The binder covered a surface of strands and adjoining loops, with a short helical stretch at one edge, on a mobile element protein from Lactiplantibacillus plantarum. Lysines and arginines shared this surface with serines, threonines and several aliphatic side chains. The starting design, a 67-residue minibinder, met it mainly through its second and third helices.

Target sequence: MFQDHSTKVLLQIKDPNITDLVVQGATNGSLQVLAKLTYPVTVCARCGKRSMVKDGFKTVHIRIPRISERVTILNLKKQRFICKNCGKSSLTTTTLVKNIIKYLKTVCMPLIYH

Starting binder sequence: SNAMAERVAEMVINRLKQIGRFDDFAIYQAIDEMIARVGLDGLSKGKLQELRDFVADYVLQWIVDNQ

Modelled complex:
Amino acid sequence: MFQDHSTKVLLQIKDPNITDLVVQGATNGSLQVLAKLTYPVTVCARCGKRSMVKDGFKTVHIRIPRISERVTILNLKKQRFICKNCGKSSLTTTTLVKNIIKYLKTVCMPLIYH
Amino acid sequence: SNAMAERVAEMVINRLKQIGRFDDFAIYQAIDEMIARVGLDGLSKGKLQELRDFVADYVLQWIVDNQ
């Protein structure tokens, strides 16, 4: 079996709100999955108005099920939003995490899974 | 300490399970409701943002682990 911890695998997924998707090894033997999530948030959960505007990004680290027997961490750069009406903030959706996990298992299983 | 923030996160999870919704709108609505219920909505803007971020991350990790 061939393994290269320094190799980055750039992946394309058919969702324009998921960009910069990269799978790479980390020095501790884990897999890192990097992605930028820009799903729009338009309705404020507190006041119900369509008043959300972009307010920078936040990176979150999510442990997901192992891929190829390796501890796997998602490093998601999530678009942040703030409500112009009430000032509350939120992050772009993470409901697609299941879709990312499903995609990774499909793409990575035939290549690196034993 | 993180104990209060973890308690808020668990209250949010229980609320989301009760209403059967796990989308981001439901999550952030529940976060604000539970923060107010425990009397923490008077924190400074910066501390409220830190609390919301912690709770959202905790809830997201729970969703990933349980779905």

All structures and outcomes below came from a structure prediction model, not from measurement, and real binding may differ. Each mutant was made from, and compared with, the current lead, meaning the best design up to that point.

## Leucine at 57

Leucine in place of Asp57, in the binder's third helix, sent computed binding sharply down. The aspartate had formed a salt bridge with target Lys58, and the mutant could not be placed reliably on the target. Leucine has a similar branched shape but no charge, so losing the ion pair was the likely cause.

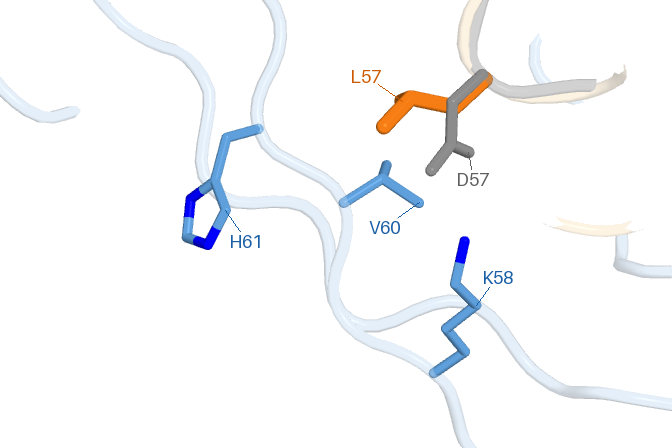
Leucine (orange) in place of binder Asp57 (gray), laid onto the earlier design's pose, with target Lys58, Val60 and His61 in blue. Here and below, any dashes link polar atoms that lie close in one sampled model; the text follows the consensus of the predictions, so the two can differ.

## Threonine at 24

With threonine in place of Asp24 in the binder's second helix, predicted binding was essentially unchanged. Aspartate had hydrogen-bonded to the backbone of target Thr93 and Thr94 and to the Thr93 side chain, whereas threonine only grazed this loop. Those bonds apparently added little, perhaps because water could satisfy the same groups. The starting design remained the current lead.

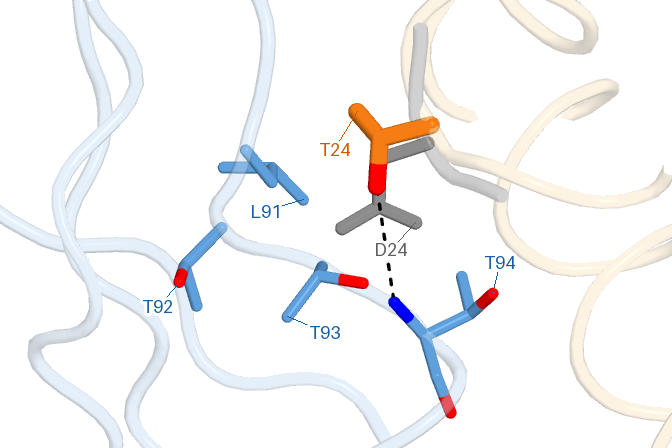
Threonine in place of binder Asp24, beside target Leu91, Thr92, Thr93 and Thr94.

## Arginine at 25

The modelled interaction got stronger with arginine in place of Phe25, also in the binder's second helix. Phenylalanine had rested against target Ala45, which arginine hardly reached, so the contacts did not explain the gain. A polar side chain may simply have suited this edge of the interface better. The mutant became the current lead.

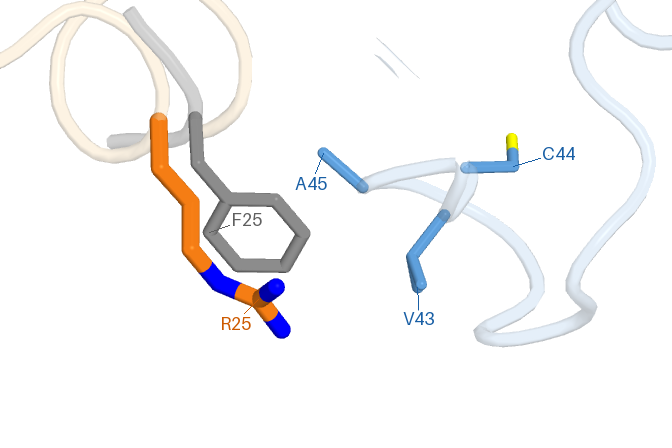
Arginine in place of binder Phe25, with target Val43, Cys44 and Ala45.

## Glutamate at 61

Glutamate in place of Gln61, in the binder's third helix, was predicted to be strongly deleterious. Glutamine had lain against target Arg63 and hydrogen-bonded to its backbone; the mutant had no dependable bound arrangement. An amide can donate a hydrogen bond and a carboxylate cannot, which may have mattered more than any attraction to the arginine.

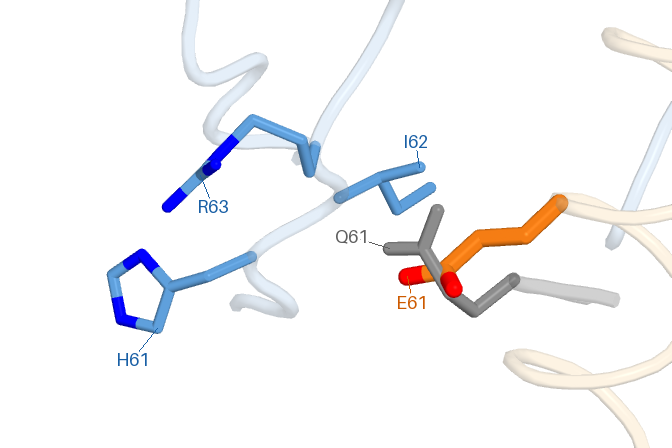
Glutamate in place of binder Gln61, near target His61, Ile62 and Arg63.

## Tyrosine at 60

Predicted binding was greatly reduced by tyrosine in place of Leu60 in the binder's third helix. Leucine had nestled against target Ile62, Thr94 and Val97. With tyrosine the binder's placement became uncertain, suggesting that the long, rigid side chain did not fit this space.

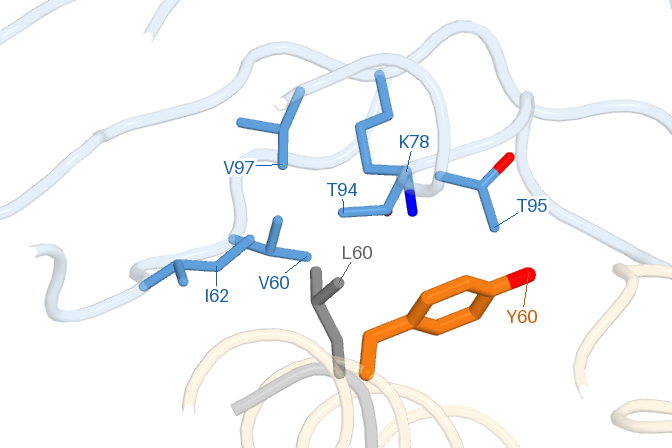
Tyrosine in place of binder Leu60, among target Ile62, Lys78, Thr94 and Val97.

## Glutamine at 65

Glutamine in place of Asp65, near the end of the binder's third helix, made the modelled interaction much weaker, and no trustworthy complex emerged. The aspartate had formed a salt bridge with target Arg63 in the starting design but only brushed it in the current lead. So slight a contact did not account for the drop, although longer-range attraction to the basic surface may have contributed.

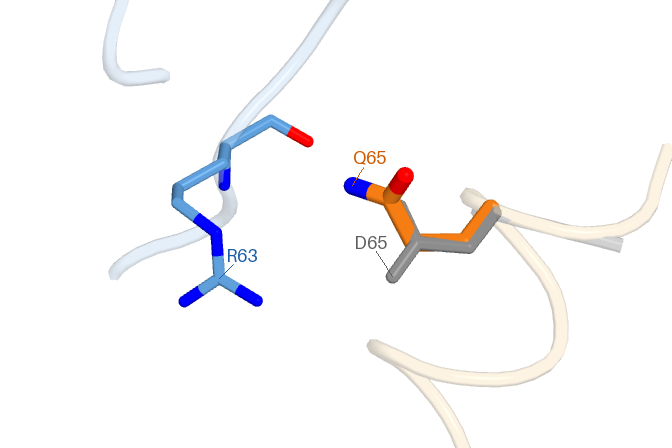
Glutamine in place of binder Asp65, overlaid on the earlier design's pose next to target Arg63.

## Tryptophan at 57

Computed binding went far down with tryptophan in place of binder Asp57. In the current lead, this aspartate paired with target Lys58 and also leaned on target Val60. As with leucine, the model could not settle on a binding mode. Two hydrophobic side chains of different size thus fared alike, pointing to the missing carboxylate as the shared cause.

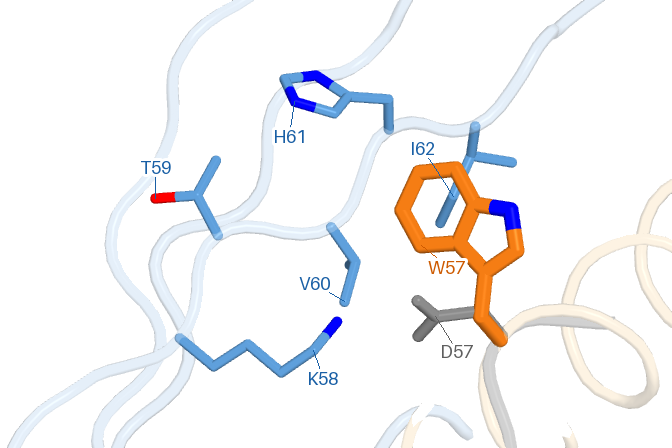
Tryptophan in place of binder Asp57, laid onto the earlier design's pose along target Lys58 to Ile62.

## Glutamate at 52

Glutamate in place of Arg52, in the binder's third helix, improved predicted binding. Arginine had hydrogen-bonded to the backbone of target Ser89, while glutamate formed salt bridges with target Arg46 and Lys88. Reversing the charge probably turned local repulsion into attraction. Elsewhere, binder Arg25 settled against target Ala45, and binder Gln29 gained a hydrogen bond to that alanine's backbone. This mutant, carrying Arg25 and Glu52, became the current lead.

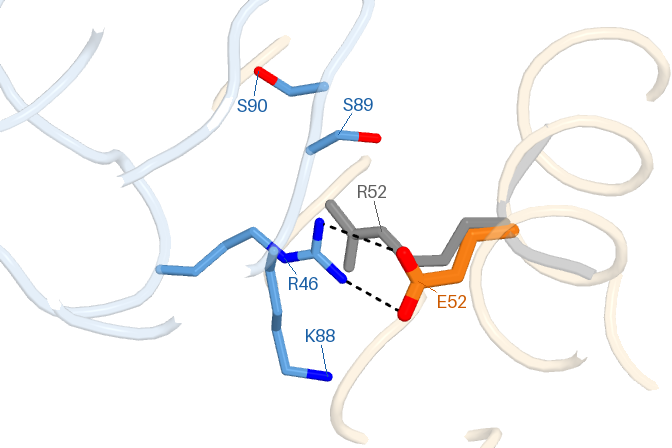
Glutamate in place of binder Arg52, with target Arg46, Lys88, Ser89 and Ser90.

## Leucine at 32

In the binder's second helix, leucine in place of Asp32 was predicted to be highly deleterious. Aspartate had pressed against target Arg46 and formed salt bridges with both it and target Lys88. The mutant's position on the target was left in doubt. Binder Glu52 alone was evidently not enough for these basic residues, at least in the model.

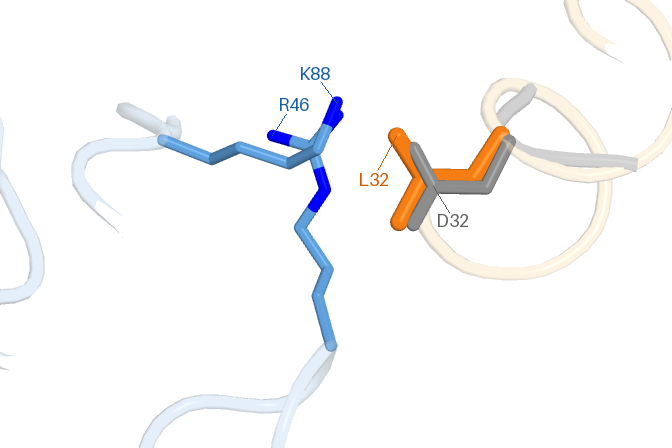
Leucine in place of binder Asp32, superimposed on the earlier design's pose with target Arg46 and Lys88.

## Lysine at 60

With lysine in place of binder Leu60, the modelled interaction got far weaker. Leucine had contacted target Ile62 and Thr94 in the current lead, and the mutant yielded no reliable bound structure. Target Lys78 lay nearby, so a long, positively charged side chain plausibly met repulsion as well as crowding.

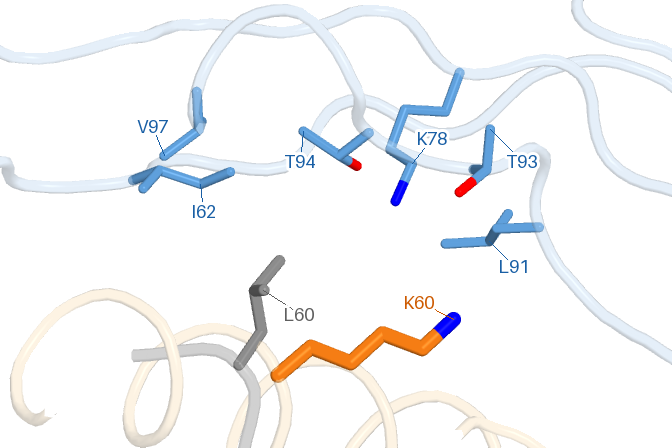
Lysine in place of binder Leu60, near target Ile62, Lys78, Thr94 and Val97.

## Arginine at 60

Arginine in place of binder Leu60 reduced predicted binding severely. Leucine's packing against target Ile62 and Thr94 gave way to a positive charge close to target Lys78. Binder Asp24 also lost its contact with target Thr92 and its hydrogen bonds to the target's Thr93 backbone and Thr94 side chain. This supported the idea that added length and positive charge were both unwelcome here.

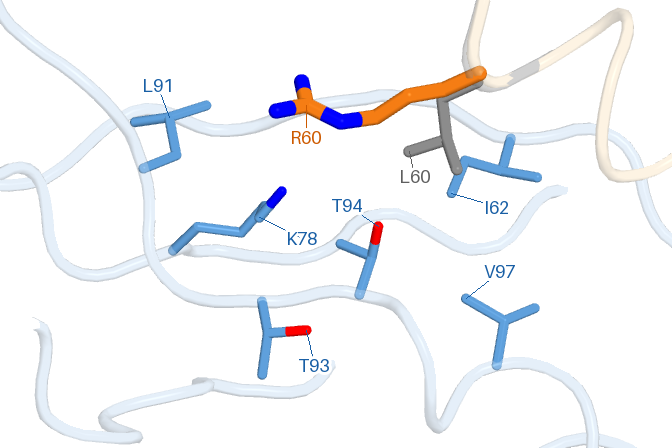
Arginine in place of binder Leu60, with target Ile62, Lys78, Thr93 and Thr94.

## Glutamine at 22

Glutamine in place of Phe22, in the loop before the binder's second helix, was predicted to be neutral. Phenylalanine had made only glancing contact with target Thr94, and glutamine instead hydrogen-bonded to target Lys98. A bond between flexible side chains often barely repays the cost of ordering them, which may have applied here. The substitution was not kept.

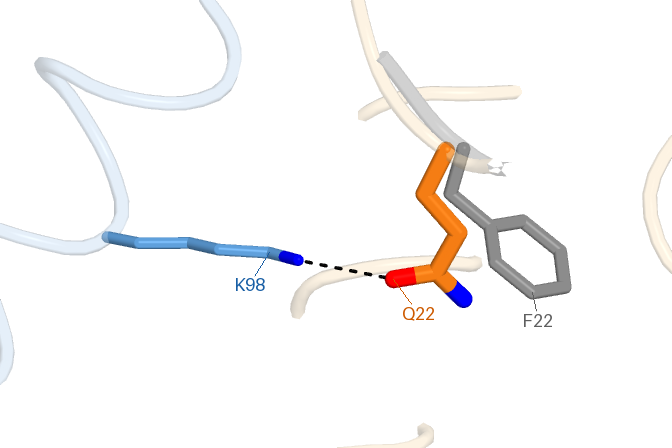
Glutamine in place of binder Phe22, beside target Lys98.

## Alanine at 52

Computed binding went down with alanine in place of binder Glu52. The salt bridges to target Arg46 and Lys88 disappeared, leaving a faint contact with the arginine, and binder Ile63 no longer rested on target Thr94. This suggested that glutamate contributed attraction of its own, beyond removing the original arginine's charge. Glu52 stayed.

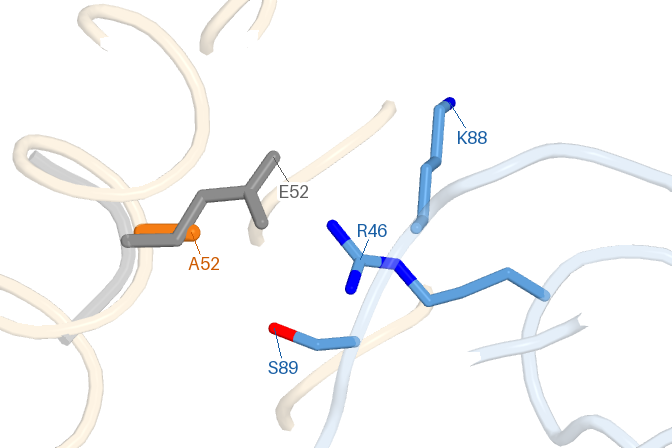
Alanine in place of binder Glu52, with target Arg46, Lys88 and Ser89.

## Alanine at 24

Alanine in place of binder Asp24 left predicted binding about the same. Aspartate had touched target Thr92 and Thr94 and hydrogen-bonded to target Thr93 and Thr94, while alanine scarcely reached the loop. Also lost were the salt bridge from binder Asp32 to target Lys88, the hydrogen bond from binder Gln49 to target Ser89, and the packing of binder Ile63 against target Thr94. As with threonine, a well-connected side chain appeared dispensable. The current lead retained Asp24.

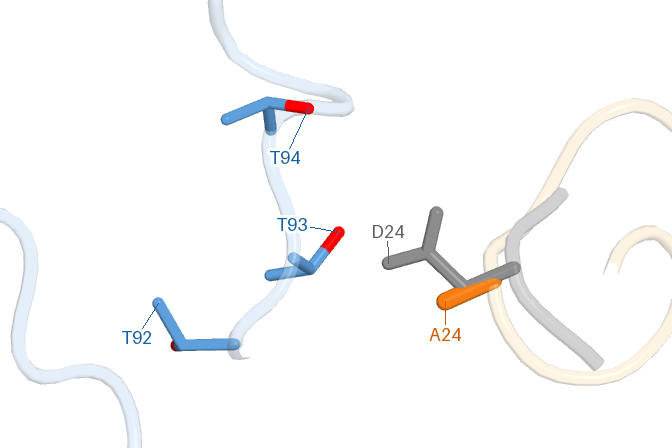
Alanine in place of binder Asp24, next to target Thr92, Thr93 and Thr94.

## Arginine at 49

The modelled interaction held steady with arginine in place of Gln49, early in the binder's third helix. Both side chains lay against target Arg80. Arginine traded a hydrogen bond to target Ser89 for a salt bridge with target Asp55, but also brought its charge close to that of Arg80. The gains and costs may have cancelled, and the substitution was not carried forward.

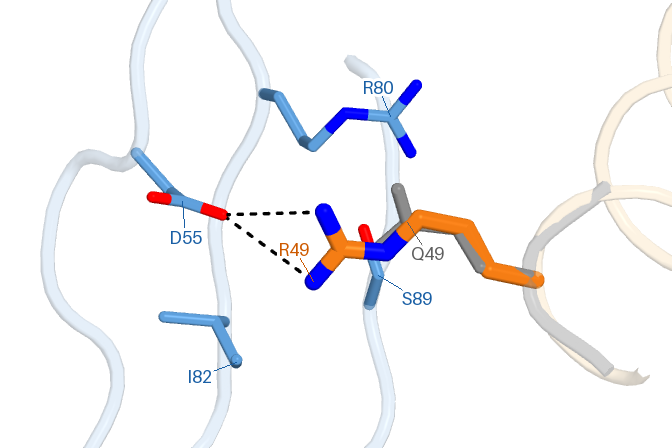
Arginine in place of binder Gln49, among target Asp55, Arg80, Ile82 and Ser89.

## Aspartate at 60

Aspartate in place of binder Leu60 was predicted to be beneficial. It gave up leucine's contact with target Ile62, stayed against target Thr94, and added a hydrogen bond to that threonine and a salt bridge with target Lys78. Binder Asp24 shifted from target Thr92 and Thr94 to a new hydrogen bond with Thr93, and binder Gln67 came to rest on target Lys98.

Although leucine's contacts had made the site look hydrophobic, a short acid probably suited its lysine and threonine better. That reading also fitted the losses with bulky tyrosine and with long, cationic lysine and arginine. The mutant became the current lead.

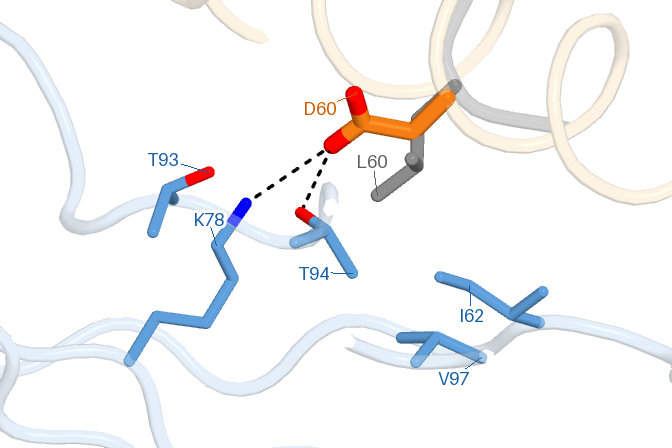
Aspartate in place of binder Leu60, with target Ile62, Lys78, Thr93, Thr94 and Val97.

## The best design

The best design combined arginine in place of Phe25, glutamate in place of Arg52 and aspartate in place of Leu60. Its predicted binding was greatly improved over the start, and its interface was modelled with confidence.

Final binder sequence: SNAMAERVAEMVINRLKQIGRFDDRAIYQAIDEMIARVGLDGLSKGKLQELEDFVADYVDQWIVDNQ

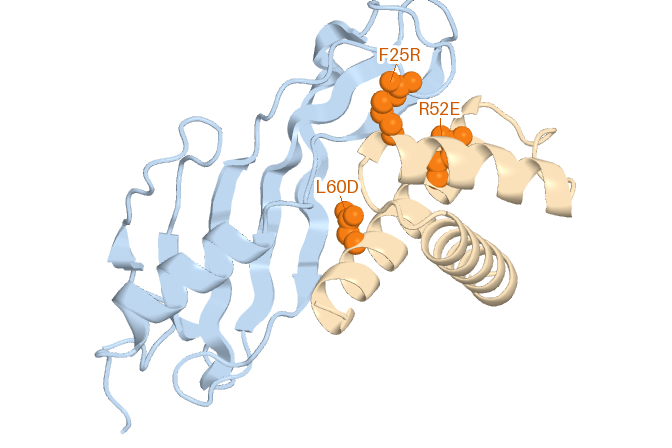
The whole final complex, with the target in pale blue, the binder in pale orange and the side chains that differ from the start as orange spheres.

## What the predictions favored

Above all, the predictions favored acidic binder side chains set opposite the target's basic ones. Binder Asp32 and Glu52 shared target Arg46 and Lys88, binder Asp57 paired with target Lys58, and binder Asp60 with target Lys78. Aspartate was also preferred to glutamine at binder position 65, despite little direct contact. Negative charge was not a universal answer: binder position 61 favored a neutral amide facing the backbone of target Arg63, and position 25 favored arginine over phenylalanine.

Binder Tyr28, Asp53 and Val64 also sat in the interface, against target Arg46 and Ser90, Lys58 and Arg80, and Ile62, Ile64 and Val97 respectively, but were never varied. Binder positions 22, 24 and 49 tolerated the substitutions tried. The predictions argued against hydrophobic replacements at binder positions 32 and 57, arginine or alanine at 52, glutamate at 61, and bulky or positively charged side chains at 60.